User: The target is the LexA repressor from Planctomycetaceae, possibly a single domain of it: MQTTDISTRKTLTEKQEAIYSFIKQEITQQRLSPTVREIAEQFGIRSSNGVMCHLRALERKGWIKRDHYLSRGITLIAEPVTQMITLTPGEAGCIGEIYLGCVGVKDRSVTLELIAPDTMGEVRKDP

The starting nanobody is: EVQLVESGGGLVQAGGSLRLSCAASGFTISTEAMYWYRQAPGKEREWVAAITVIGNTLYADSVKGRFTISRDNSKNTVYLQMNSLKPEDTAVYYCNVSIDIGGGLDEHYWGQGTQVTVSS

Predicted starting complex, target first:
């Protein structure tokens, strides 16, 4: 049984780190991932297959996802972060669009209120 | 024959600055992405910065905002301007080029390195 863990990302080669950094910079600055052709131009790679070898490695190593039907279909795999907040009953906090409130504590149970965009899916217990 | 020669290292106080140079021969630096790496004693070599063929600059998070990579194509030389230096930046700094040889394979060339020591 495996949980998602940022420590499971595999080590990139030096060139792959630079390619990843370029992809991240383009998504951050341009709101669009680069095409295979654009990556080839940046790094002097002579063929689409050469770029694809690196992208497959980045995907296999857990750094990106690719939608093979889109020319700009690279997305970054999000890095989970741990943040801590201390709440007593009636207190609440937020991160971005997510509201988290402490409704109460009873016995050995804590009741939380979560308000989030409906695109986030349903709250469930994780076994 | 591809050769890379780094220079400009030395001893500097924390908060100080150094500029490293990498003189390249055997190829034209404007046709290849160029890289800086560093290796502290007992640690693995780590990527620091890159300048792409088109001139886009890329940095590791640990140096972003403090280091600047640049190049002078007329001198076939790549530079690393290091500002706000910290003791953690102490390492041997290496210049690198990774030349695509087809089939998803690269040929890597490294300089001999230049020592940077940052004292507190």
């Amino acid at each position: 049984m495996q949980t998602t863990d940022i420590s499971t990302r595999k080590t990139l080669t030096e060139k792959q780190e630079a390619i990843y950094s370029f992809i991240k910079q383009e998504i951050t600055q341009q709101r669009l991932s680069p095409t295979v052709r654009e990556i080839a131009e940046q790094f002097g790679i002579r063929s689409s297959n050469g770029v694809m070898c690196h992208l497959r490695a980045l995907e296999r190593k857990g750094w990106i996802k690719r939608d093979h039907y889109l020319s700009r279909g690279i997305t970054l795999i999000a890095e989970p972060v741990t943040q801590m907040i201390t709440l007593t009953p009636g207190e609440a906090g937020c991160i971005g669009e997510i509201y988290l409130g402490c409704v109460g504590v009873k016995d050995r149970s804590v009741t939380l209120e979560l308000i989030a965009p409906d695109t986030m899916g349903e709250v469930r217990k994780d076994p | 024959e591809v050769q890379l020669v780094e220079s400009g290292g030395g001893l500097v106080q924390a908060g100080g600055s150094l500029r490293l140079s990498c003189a390249a021969s055997g190829f034209t630096i404007s046709t290849e992405a160029m890289y800086w790496y560093r290796q502290a004693p007992g640690k693995e070599r780590e990527w620091v910065a890159a300048i792409t063929v088109i001139g886009n600059t890329l940095y590791a998070d640990s140096v972003k905002g403090r280091f600047t990579i640049s190049r002078d194509n007329s001198k076939n030389t790549v530079y690393l301007q290091m500002n706000s230096l910290k003791p953690e930046d102490t390492a041997v700094y290496y210049c690198n080029v990774s030349i695509d040889i087809g089939g998803g394979l690269d040929e890597h060339y490294w300089g001999q390195g230049t020592q940077v020591t940052v004292s507190s």

Where do they meet?

Reply: The site is mostly helical, covering parts of LexA from Glu14 to Gln25 and Glu41 to His54, including a loop at Gly44 to Arg46. Numbering is sequential along each chain, with no antibody scheme. All structures and binding changes here are computed predictions, not observations.

User: Each round is compared with the reference, the best design so far. Binder Asp100, in CDR3, rests against target Ile45 and holds target Arg46 through hydrogen bonds and a salt bridge. Briefly: D100W and binding?

Reply: It is predicted to impair it greatly. No reliable pose emerges, probably because tryptophan cannot replace the charge pairing with that loop.

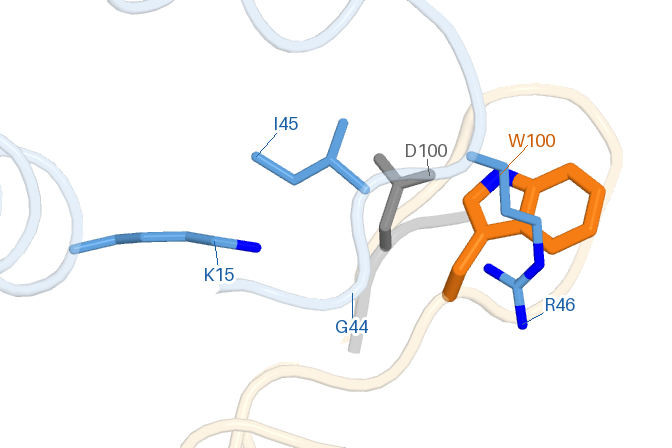
D100W overlaid on the reference pose near target Lys15 and Arg46, with the old side chain gray, the new one orange and target residues blue. Dashes in these pictures mark polar contacts in a single prediction; only those that persist from model to model count as bonds in the text.

User: Binder Asn56, in CDR2, grazes target Phe22 and Gln42. Categorise N56Y together with D100E, at the salt bridge to target Arg46.

Reply: Strongly affinity-reducing, as modelled, with no dependable pose. Glutamate keeps the charge but may reach too far, though either change could be responsible.

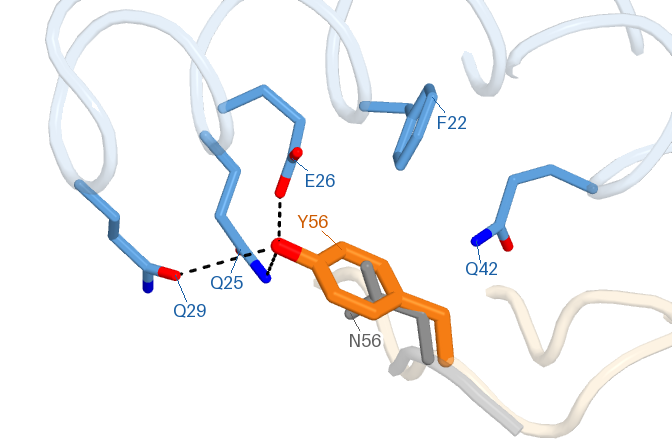
N56Y near target Phe22, Gln25 and Gln42.

User: Describe the consequence of N56G alone, which removes the side chain brushing target Phe22 and Gln42.

Reply: A predicted decline. Gly56 makes no lasting contact, and binder Ile54 loses target Glu41. Glycine may loosen CDR2.

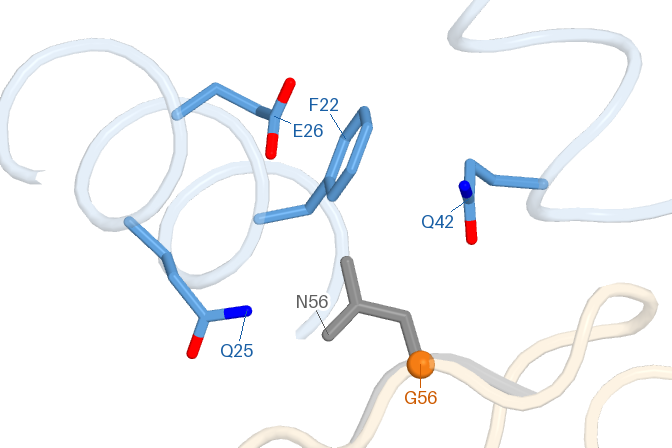
N56G near target Phe22, Gln25 and Gln42.

User: D100S puts a small hydroxyl in place of the carboxylate facing target Arg46. How does it fare against the reference?

Reply: It is predicted to fare far worse, and the binder cannot be placed reliably. Serine can hydrogen-bond, but likely lacks the necessary charge and reach.

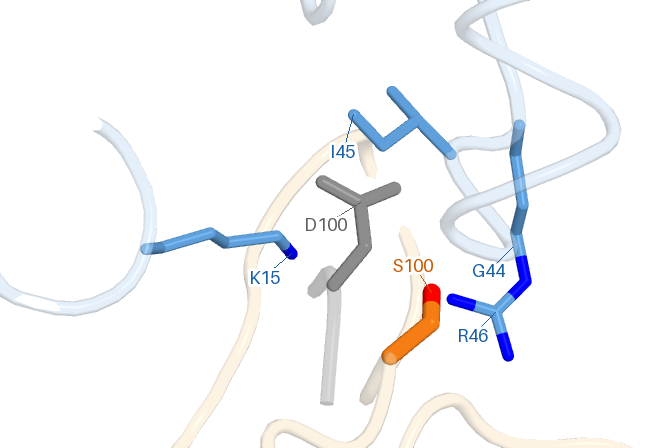
D100S overlaid on the reference pose near target Ile45 and Arg46.

User: Binder Leu58, in CDR2, nestles among target Ser21, Phe22, Gln25 and Phe43. Does L58R lose affinity?

Reply: Yes, a large loss is predicted, with no trustworthy pose. A long, charged side chain probably suits this partly aromatic patch poorly.

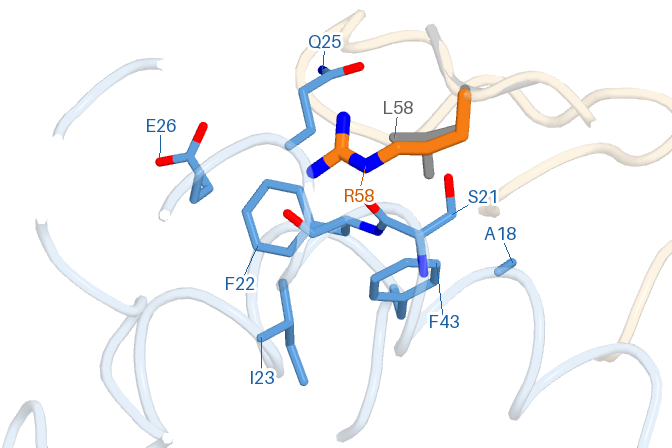
L58R overlaid on the reference pose near target Ser21, Phe22, Gln25 and Phe43.

User: Binder Asp106, in CDR3, forms a salt bridge with target Lys15, while binder Asn56 skims target Phe22 and Gln42. How do N56V and D106T together change binding?

Reply: They sharply erode predicted binding and leave the pose uncertain. Losing the salt bridge is a plausible cause, but valine may contribute.

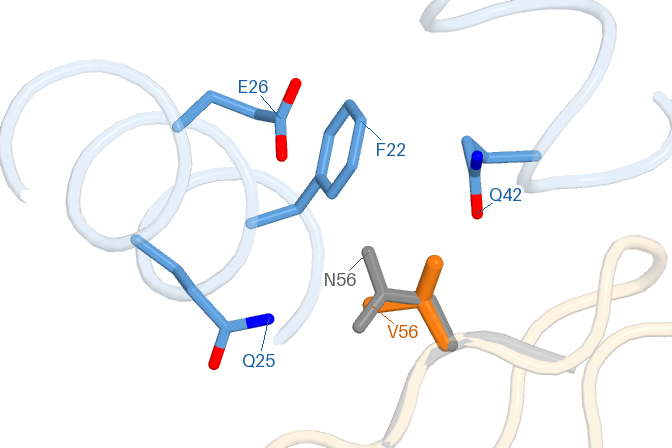
N56V overlaid on the reference pose near target Phe22 and Gln42.

User: In CDR2, Val53 touches target Gln42 and shares a backbone hydrogen bond with it, while Ile54 lies against target Glu41 and Gln42. Briefly: V53I plus I54K and binding?

Reply: They are predicted to improve it, and both enter the reference. Ile53 keeps valine's contacts, while Lys54 touches only target Gln42. Lysine may suit the nearby acidic Glu41 of LexA, but no salt bridge appears, and neither change can be credited alone.

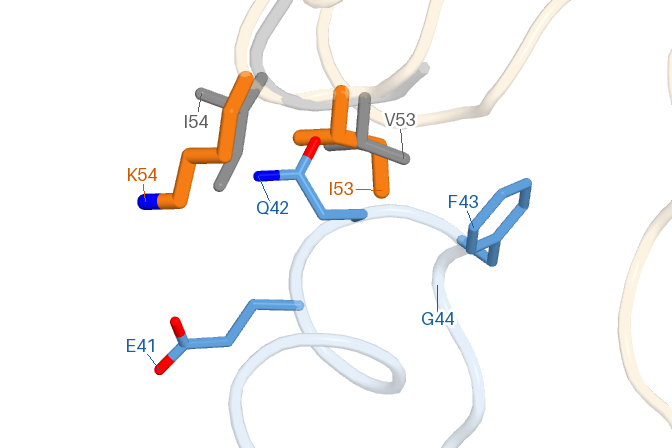
V53I and I54K near target Glu41, Gln42 and Phe43.

User: Binder Tyr35, in CDR1, leans on target Ala18. How would you categorise Y35Q?

Reply: Strongly affinity-reducing in the prediction. The binder adopts a different pose, with its Gln35 against target Leu32. A polar amide may be a poor partner for alanine's methyl group.

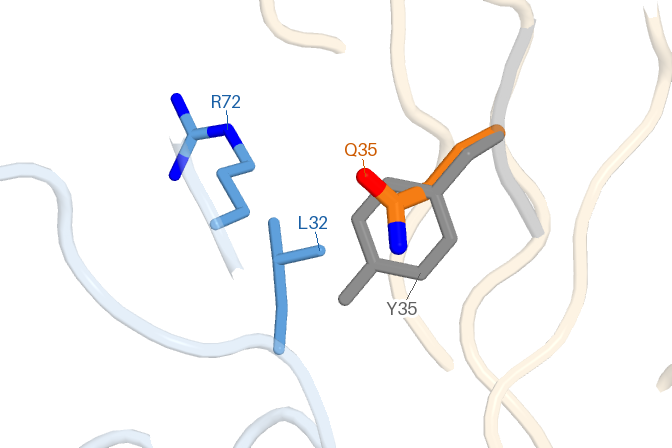
Y35Q near target Leu32 and Arg72, with the old binder overlaid on the new pose.

User: In the reference, binder Asn56 now hydrogen-bonds to target Gln42, as does the backbone of binder Ile53. Describe the consequence of I53V with N56R.

Reply: A decline in computed binding. Val53 keeps the same contacts. Arg56 trades target Gln42 for contact with Phe22, a hydrogen bond to Gln25 and a salt bridge with Glu26, while binder Arg45 loses its salt bridge to target Glu14. The new contacts may not repay those lost, though the reversion could also matter.

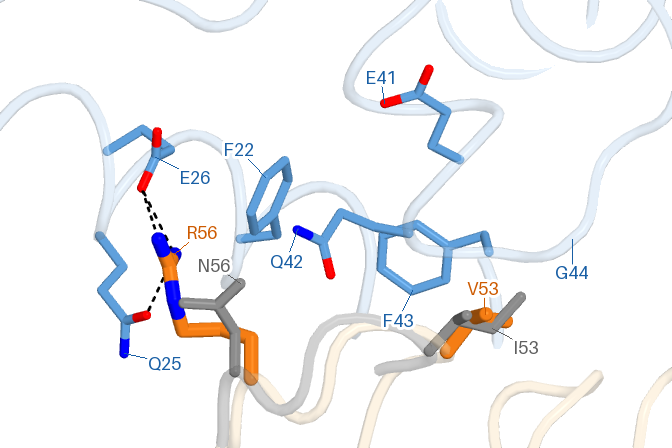
I53V and N56R near target Phe22, Gln25, Glu26 and Gln42.

User: L58Y replaces the leucine lying against target Phe22 and Phe43. How does it fare?

Reply: Far worse, by prediction, with no convincing pose. Like arginine, tyrosine may be too large and polar for this spot.

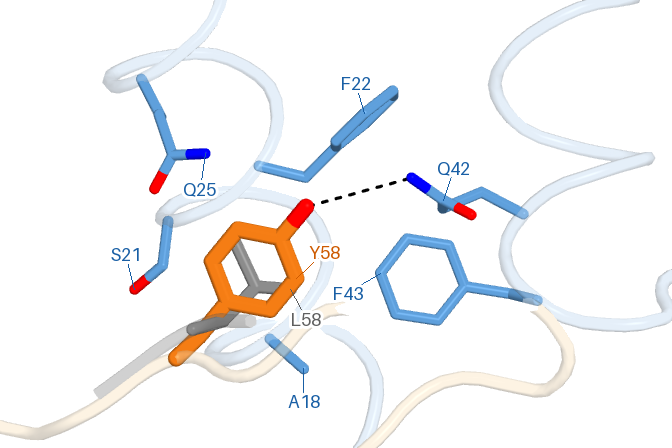
L58Y near target Ser21, Phe22, Gln25 and Phe43.

User: Binder Tyr35 contacts target Ala18, and Gly104 in CDR3 just reaches target Gly50, Cys53 and His54. Does Y35R with G104L lose affinity?

Reply: Yes, predicted affinity falls steeply, and the pose is unresolved. Arginine could bury a charge, or leucine could crowd the target helix; the effects cannot be separated.

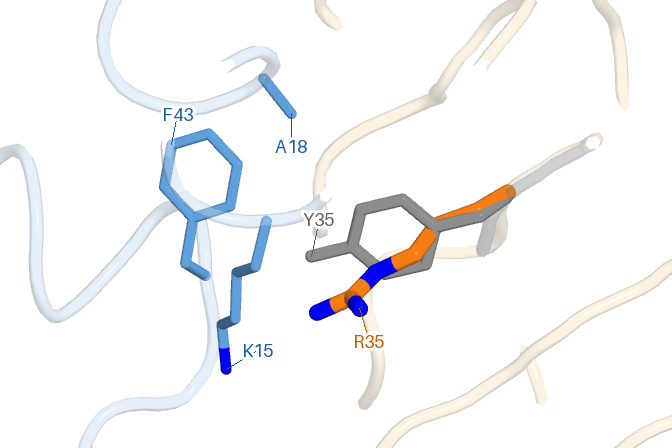
Y35R overlaid on the reference pose near target Lys15, Ala18 and Phe43.

User: Binder Ser98, in CDR3, lightly touches target Lys15. Explain how S98G changes binding.

Reply: It erodes modelled binding. Glycine keeps that faint touch, so the contacts do not explain the loss. Added loop flexibility might.

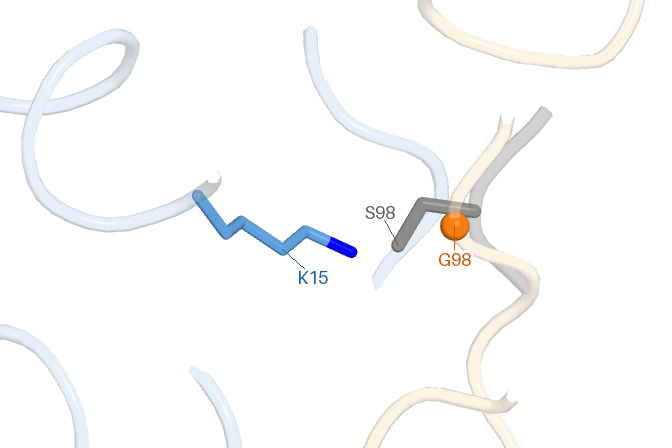
S98G near target Lys15.

User: Binder Asp106 pairs with target Lys15. Briefly, what does D106Y do to binding?

Reply: It is expected to impair it severely, and no clear pose forms. As with the threonine variant, the negative charge is gone, which suggests that the salt bridge matters.

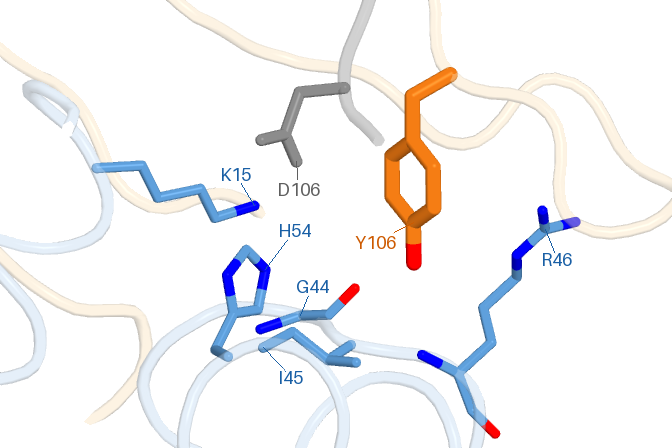
D106Y overlaid on the reference pose near target Lys15, Arg46 and His54.

User: Binder His108, in CDR3, has no stable contact with the target. Categorise H108S.

Reply: Affinity-enhancing, as predicted, so it joins the reference. Ser108 hydrogen-bonds to target Glu14. Binder Tyr35 gains contact with target Glu14, binder Tyr37 hydrogen-bonds to target Glu17, and binder Ser98 settles against target Lys15. Meanwhile, binder Arg45, Trp47 and Leu58 lose target Glu14, Ala18 and Phe43, respectively. The small hydroxyl side chain may let the binder sit better along this helix.

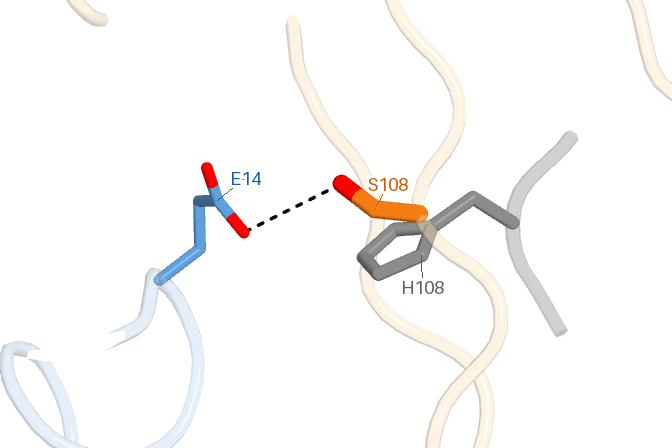
H108S near target Glu14.

User: D100N turns the carboxylate paired with target Arg46 into an amide. What is the consequence?

Reply: A large predicted decline, with no reliable pose. Asparagine nearly matches aspartate's shape, so this is the clearest sign that charge matters here.

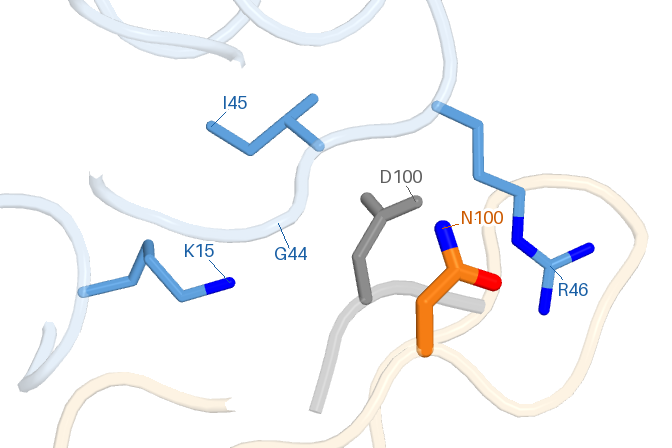
D100N overlaid on the reference pose near target Ile45 and Arg46.

User: Binder Glu107, in CDR3, makes no persistent target contact. How does E107L fare?

Reply: It fares worse in the prediction. Leucine finds no partner either, and the contacts recently gained by binder Tyr35, Tyr37 and Ser98 disappear. The effect is probably indirect, through the way CDR3 sits.

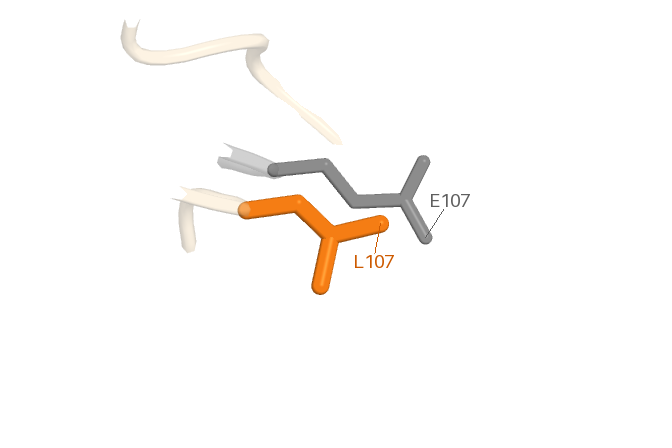
E107L, with no target residue close enough to draw.

User: Binder Tyr35 now lies against target Glu14 and Ala18. Does Y35L lose affinity?

Reply: No, it gains predicted affinity and becomes the reference. Leu35 keeps both contacts, and binder Asp106 adds a hydrogen bond to target His54, while binder Tyr37 loses its bond to target Glu17. Given the glutamine and arginine variants, a compact nonpolar side chain seems to fit best.

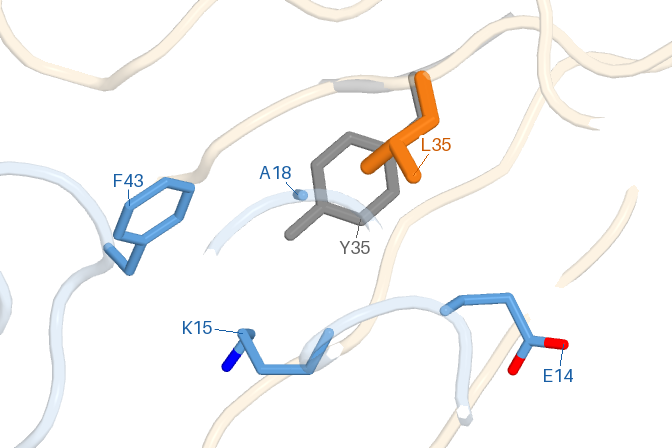
Y35L near target Glu14, Lys15, Ala18 and Phe43.

User: Which design is best overall?

Reply: The one carrying Y35L, V53I, I54K and H108S, predicted to bind far better than the start: EVQLVESGGGLVQAGGSLRLSCAASGFTISTEAMLWYRQAPGKEREWVAAITIKGNTLYADSVKGRFTISRDNSKNTVYLQMNSLKPEDTAVYYCNVSIDIGGGLDESYWGQGTQVTVSS

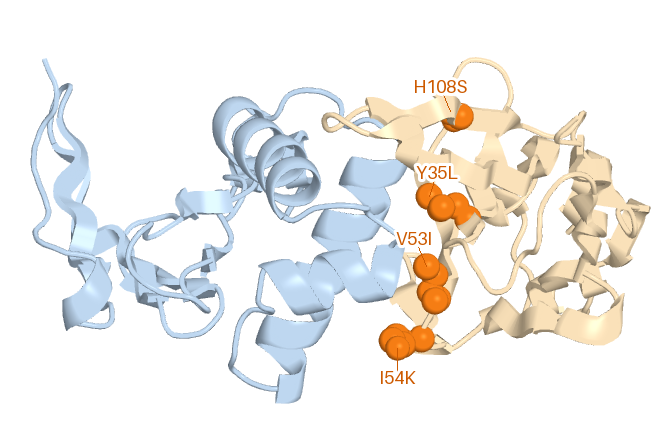
The final complex, with the target pale blue, the binder pale orange and the changed side chains as orange spheres.

User: What does this target want from a binder?

Reply: The predictions favor aspartates at binder positions 100 and 106, facing target Arg46 and Lys15. They favor leucines at binder positions 35 and 58, against the target helix bearing Ala18 and Phe22, and a small hydrogen-bond donor at binder position 108 for target Glu14. In CDR2, Thr52, Ile53, Lys54 and Asn56 gather around target Gln42, while framework Tyr37 and Trp47 rest on the target helix.

They argue against neutralising either aspartate, placing glutamine or probably arginine at binder position 35, or putting larger, more polar residues at 58. Glycine at binder position 56 or 98 and leucine at 107 also weaken predicted binding, so a residue with little target contact is not necessarily free to change.